Side-chain changes in a nanobody designed against a YqgE/AlgH family protein

The target was a YqgE/AlgH family protein from a Verrucomicrobiota bacterium.

Target sequence: MSLLRSCSSPLALNEFNDLSLEEWQVAFNLTLVRLQGEEKFNVSGKLLLAHPSLKDPNFRRAILFISSHEENVGAFGVVINRPTHQKLADFVAEADLPGLAGVPVYEGGPVSSNELILMGFLGEGGGQPTRFQVPLSIPDAEEILREKRGFVRAFRGYAGWEAGQLEGELGQNAWLIREADAEFMGAEADPSLWLQFMKGQGPVYYLLALAPDDPSLN

Starting nanobody, numbered sequentially along the chain: QVQLQESGGGLVQAGGSLRLSCAASGTPFSILIMGWYRQAPGKEREFVATILGNVPKKYADSVKGRFTISRDNAKNTVYLQMNSLKPEDTAVYYCAVSESSDFDDESDLDYWGQGTQVTVSS

All structures and binding outcomes described here were computed, and none was measured experimentally.

In the first round, benchmarked against the starting design, the Asn54Asp variant ranked far higher for predicted binding. Both side chains at this CDR2 position hydrogen-bonded to target loop residue Tyr158, alongside a backbone hydrogen bond. A carboxylate may be the stronger acceptor, although the unchanged contacts did not explain so large a gain. The variant became the parent, the best design so far and the basis for further changes.

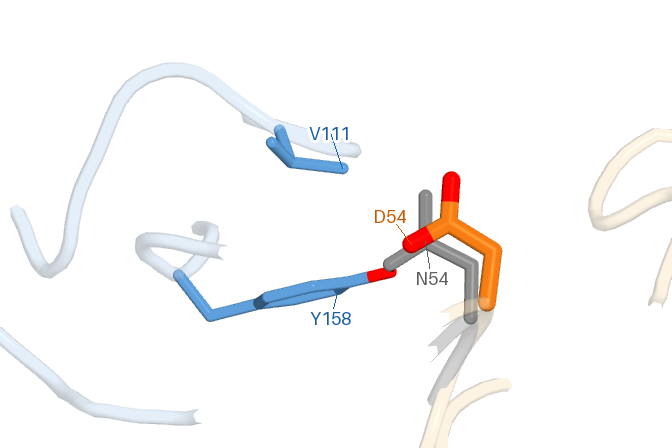
Asn54Asp beside target Val111 and Tyr158, with the old side chain in gray, the new one in orange and target residues in blue. The close-ups each come from a single predicted structure, whose polar contacts are dashed; only those that persist from model to model count as bonds in the text.

Carrying Lys57His + Glu99Arg, the binder was predicted to interact far more weakly than the parent. In CDR2, His57 kept the lysine's contact with target Ser68 and added a hydrogen bond. In CDR3, Arg99 retained a backbone hydrogen bond to target Ser137 and formed a salt bridge with Asp140. These apparently favorable additions left the loss unexplained, and both changes were dropped.

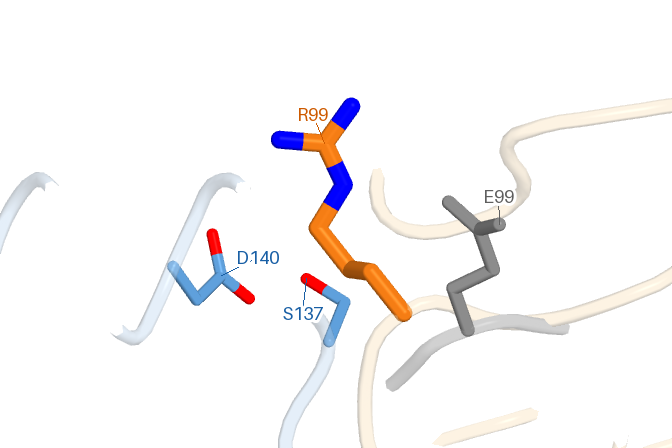
Glu99Arg with target Ser137 and Asp140.

Leu32Ile + Leu52Ile was read as a probable gain in predicted affinity. In CDR1, Leu32 had lacked a steady contact, whereas Ile32 lay against target Ile117 and Pro135. Position 52 stayed on target Phe76, and binder Phe29 gained contact with target Leu88 and Leu118. Isoleucine branches closer to the backbone and may have fitted these nonpolar surfaces better. The pair was carried forward, with neither change separately credited.

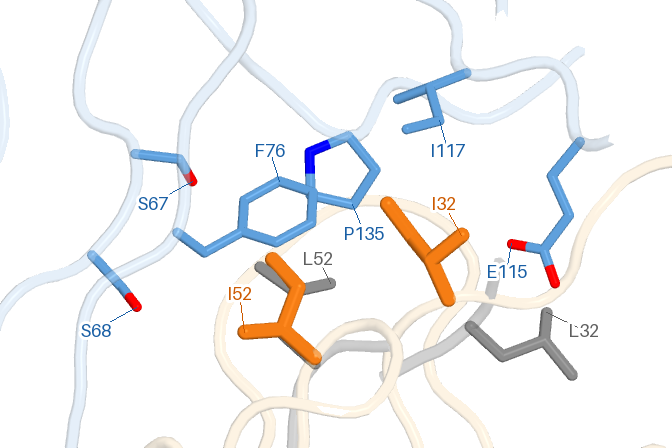
Leu52Ile and Leu32Ile with target Ser67, Ser68, Phe76, Glu115, Ile117 and Pro135.

Introducing Gly53Val gave much looser predicted binding. Gly53, in CDR2, had only grazed target Phe76 and Tyr158, and the variant could not be placed reliably on the target. Valine restricts the backbone more than glycine, which this version of the binder may have tolerated poorly. The parent was retained.

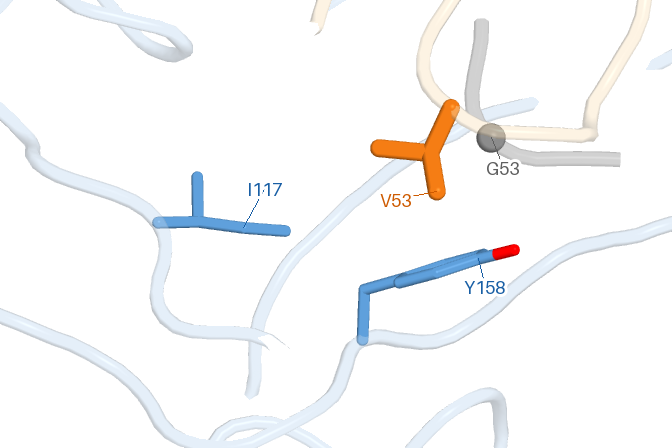
Gly53Val with target Ile117 and Tyr158.

With Phe29Trp + Gly53Leu + Pro56Ala, predicted binding went down sharply. Phe29 had rested among target Leu88, Leu97, Leu116, Leu118 and Ile138, while Gly53 and Pro56 touched the target only lightly, the latter at Val73 and Gly74. No dependable pose emerged, so added bulk could not be distinguished from the loss of proline's rigidity as a cause. The changes were discarded.

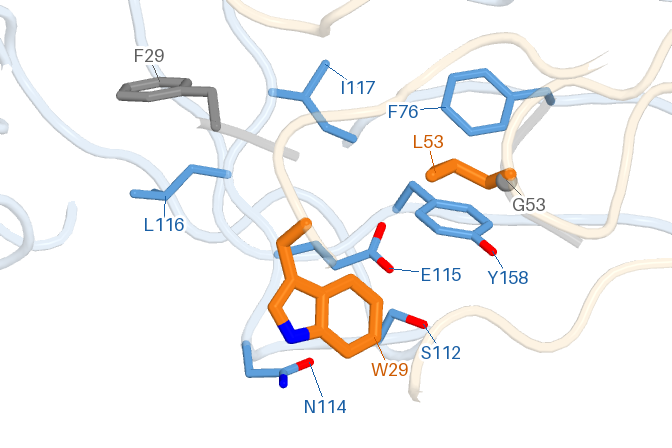
Phe29Trp and Gly53Leu, overlaid on the parent's pose, with target Phe76, Glu115, Leu116, Ile117 and Tyr158.

The model indicated greatly impaired binding for Ile32Leu + Pro56Ile + Asp102Glu. Leu32 kept target Pro135 but exchanged Ile117 for Phe76, and CDR3 position 102 still had no steady contact. Ile56 spread across target Ser68, Gly74, Ala75 and Phe76, while binder Val55 lost Gly74 and Ala75, and Lys57 lost Ser68. The isoleucine may thus have displaced its neighbors. None of these changes was kept.

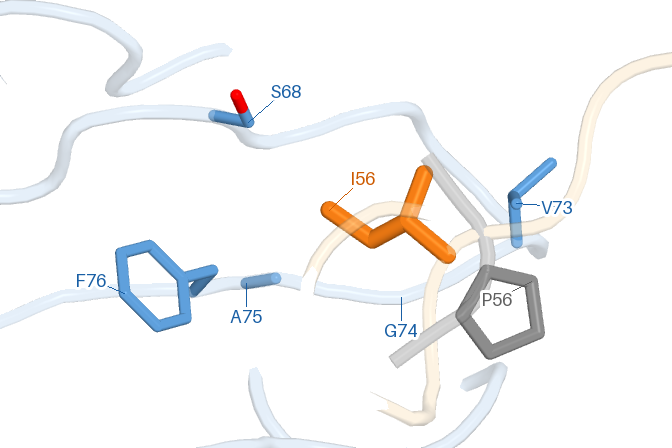
Pro56Ile with target Ser68, Val73, Gly74, Ala75 and Phe76.

Compared with the parent, the Phe29Leu variant ranked about equally for predicted binding. The smaller CDR1 side chain held on to target Leu118 and Ile138 but no longer reached Leu88, Leu97 or Leu116. This suggested that the hydrophobic patch did not strictly require an aromatic ring. Phe29 nevertheless remained in the parent.

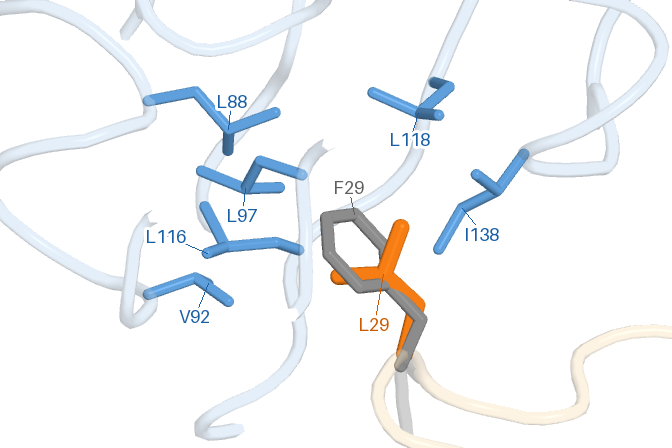
Phe29Leu with target Leu88, Val92, Leu97, Leu116, Leu118 and Ile138.

With Glu99Ser + Leu109Tyr, both in CDR3, the modelled interaction was weaker than the parent's. Ser99 made backbone hydrogen bonds with target Ser137, against which the glutamate had rested, and position 109 remained without a steady partner. Elsewhere, binder Pro28 met target Asp96, but binder Tyr59 lost target Val73. These mixed effects pointed to no clear cause, and the pair was set aside.

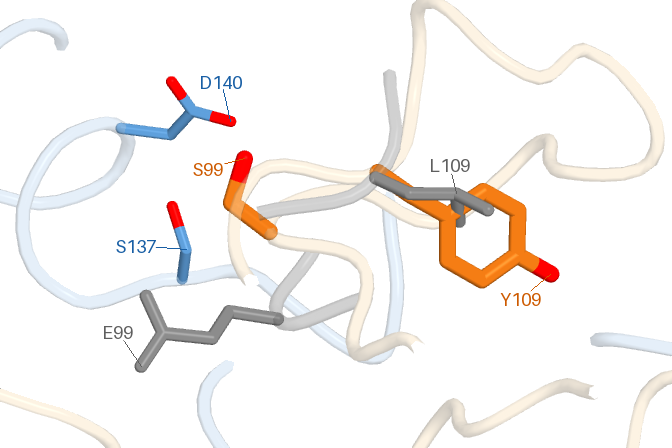
Glu99Ser and Leu109Tyr with target Ser137 and Asp140.

The assessment of Ile33Arg + Ile52Leu + Lys57Pro was a probable large loss in predicted affinity. The original residues had contacted target Pro135, Phe76 and Ser68, respectively, and the variant had no trustworthy pose. Placing a charge against nonpolar Pro135 or constraining the CDR2 backbone with proline could each have been costly. The parent stood.

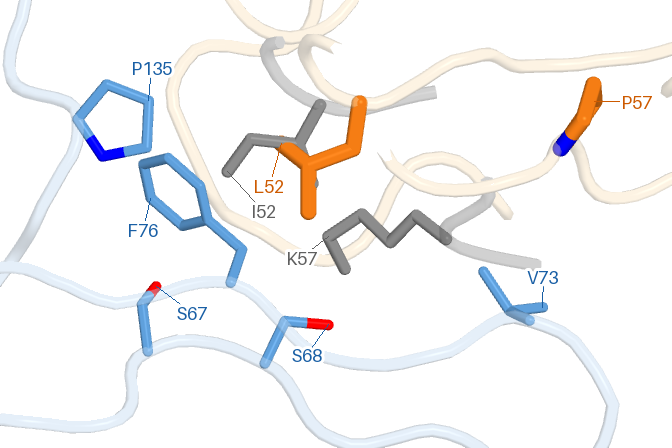
Ile52Leu and Lys57Pro with target Ser67, Ser68, Val73, Phe76 and Pro135.

When Val55Tyr + Glu99Met was introduced, modelled binding became far looser. Val55 had fitted against target Gly74, Ala75 and Gly160, whereas Tyr55 kept Gly74 and reached toward Trp161 and Glu162. Met99 formed backbone hydrogen bonds with target Leu136 and Ser137. The binder shifted, however, and its Asp54 lost the hydrogen bonds to target Tyr158, while Lys57 left Ser68. The tyrosine was plausibly too large for a site lined by such small residues. Neither change was adopted.

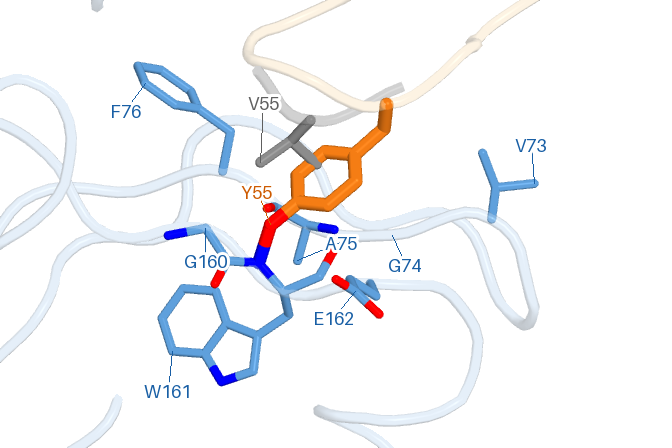
Val55Tyr with target Gly74, Ala75, Gly160, Trp161 and Glu162.

Under Ile32Val, predicted binding stayed essentially level. The shorter side chain lost target Ile117 and only brushed Pro135, and binder Glu99 lost its contact with target Ser137. Since valine shares isoleucine's branching near the backbone, shape may have mattered more here than reach. Ile32 was retained.

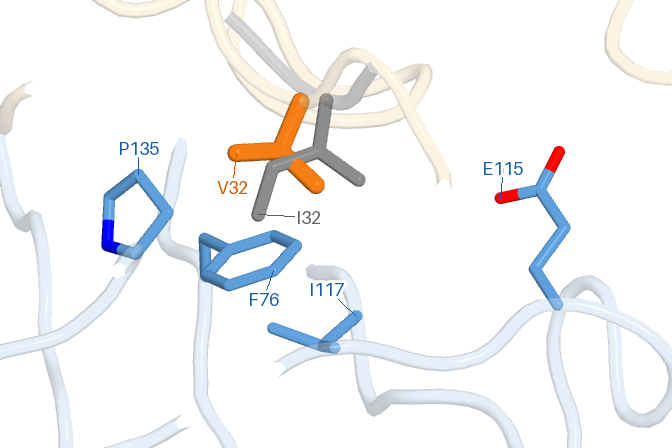
Ile32Val with target Phe76, Glu115, Ile117 and Pro135.

For Ile31Leu + Gly53Val + Lys58Ser, the model indicated improved binding. Val53 settled against the target's aromatic Phe76 and Tyr158, which glycine had scarcely reached. In CDR2, Ser58 traded the lysine's faint contact with target Val73 for a hydrogen bond to Glu70. In CDR1, Leu31 just reached target Glu115, where isoleucine had made no steady contact. Binder Ser30 lost its hydrogen bond to Glu115, Asp54 its backbone bond to Tyr158, and Val55 its contact with Gly160. Because Gly53Val alone had been strongly unfavorable, its effect appeared to depend on one or both accompanying changes. All three entered the parent.

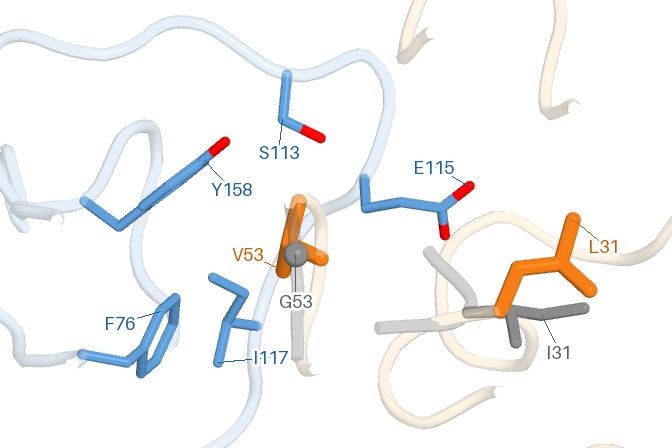
Gly53Val and Ile31Leu with target Phe76, Ser113, Glu115, Ile117 and Tyr158.

Set against this parent, the Leu31Ile + Ile32Leu + Pro56Val variant ranked far lower for predicted binding. Ile32 had been resting on target Glu115 and Pro135, with Leu31 and Pro56 making only marginal contacts. No credible pose was obtained. As in earlier rounds, replacing Pro56 or restoring Leu32 accompanied a large loss, possibly through altered loop shape. The changes were dropped.

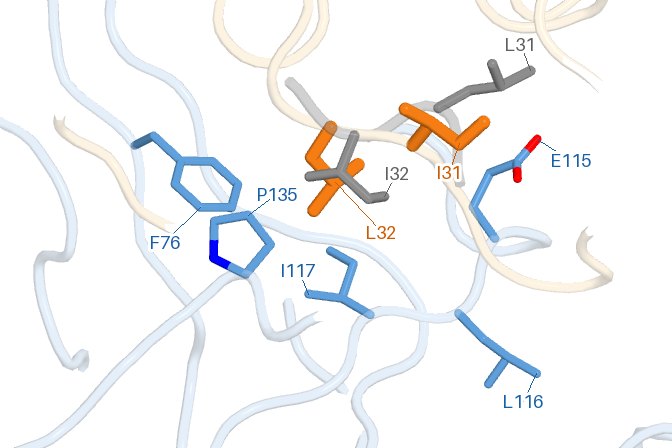
Ile32Leu and Leu31Ile with target Phe76, Glu115, Leu116, Ile117 and Pro135.

Bearing Ile52Tyr + Glu99Tyr, the binder was expected to interact far more weakly than the parent. Ile52 had lain against target Phe76, and Glu99 had skimmed Pro135, Leu136 and Ser137. Either aromatic ring might have crowded the interface, but the uncertain placement of the variant left this unresolved. The parent was unchanged.

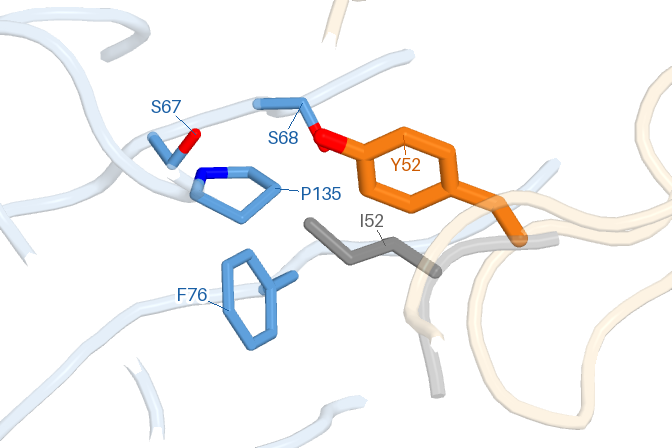
Ile52Tyr with target Ser67, Ser68, Phe76 and Pro135.

Val55Met + Ser58Arg + Ser100Tyr was judged likely to lower predicted affinity greatly. The enlarged side chains replaced Val55 on target Gly74, Ala75 and Phe76, the serine that bonded to Glu70, and a CDR3 serine at the edge of Pro135. The model found no convincing arrangement. The result was consistent with limited room at position 55, without isolating it, and the variant was discarded.

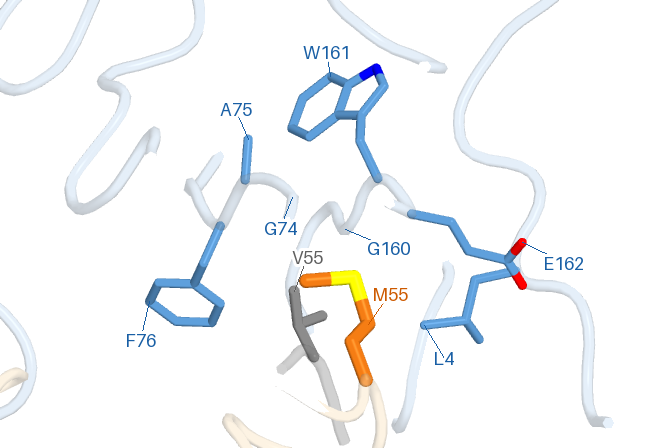
Val55Met with target Gly74, Ala75, Phe76, Gly160, Trp161 and Glu162.

On introducing Lys57Asn, computed binding loosened greatly. Lys57 had lain along target Ser68, and the variant lacked a reliable pose. This isolated change suggested that lysine's long, flexible chain or its charge was important, although the contacts could not show which. Lys57 was kept.

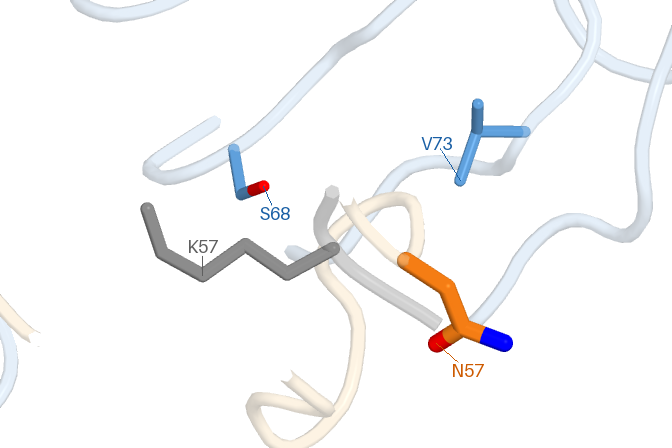
Lys57Asn, overlaid on the parent's pose, with target Ser68 and Val73.

The best design overall came from the twelfth round and carried Ile31Leu + Leu32Ile + Leu52Ile + Gly53Val + Asn54Asp + Lys58Ser. Its predicted binding was far better than that of the starting nanobody, and its interface was modelled with confidence.

Final sequence: QVQLQESGGGLVQAGGSLRLSCAASGTPFSLIIMGWYRQAPGKEREFVATIIVDVPKSYADSVKGRFTISRDNAKNTVYLQMNSLKPEDTAVYYCAVSESSDFDDESDLDYWGQGTQVTVSS

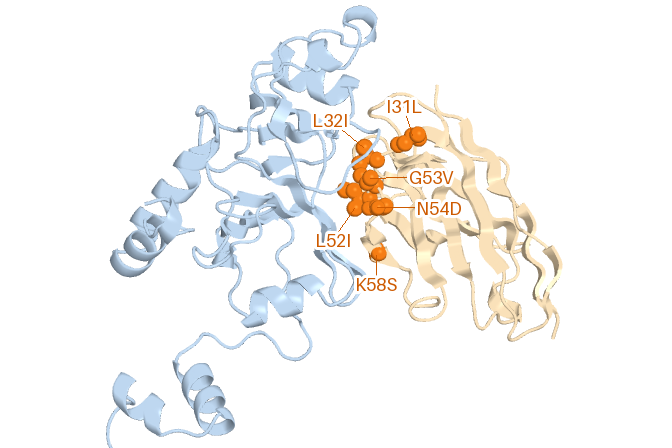
The final complex, with the target in pale blue, the binder in pale orange and side chains that differ from the start as orange spheres.

For this target, the predictions favored an interface carried mainly by CDR2. Compact, branched hydrophobic side chains at binder positions 52, 53 and 55 covered target Phe76 and the nearby Gly74, Ala75 and Tyr158, although Val53 was favorable only alongside Leu31 and Ser58. Aspartate was preferred to asparagine at 54, where it hydrogen-bonded to Tyr158, as did framework Asn73. Binder Lys57 lay on target Ser68 and Tyr59 on Val73, while Ser58 and framework Lys64 engaged target Glu70 through a hydrogen bond and a salt bridge. In CDR1, the predictions favored phenylalanine or leucine at 29 for the target's leucine-rich patch, and isoleucine or valine at 32, with Ile33, beside target Pro135.

The predictions argued most directly against replacing Lys57 and against introducing Val53 alone. Replacing Pro56 or Glu99, enlarging Val55, and placing tyrosine at 52 or arginine at 33 also accompanied predicted losses, but always in combinations, which made these cautions less certain. Additional hydrogen bonds or a salt bridge around position 99 never brought a predicted gain.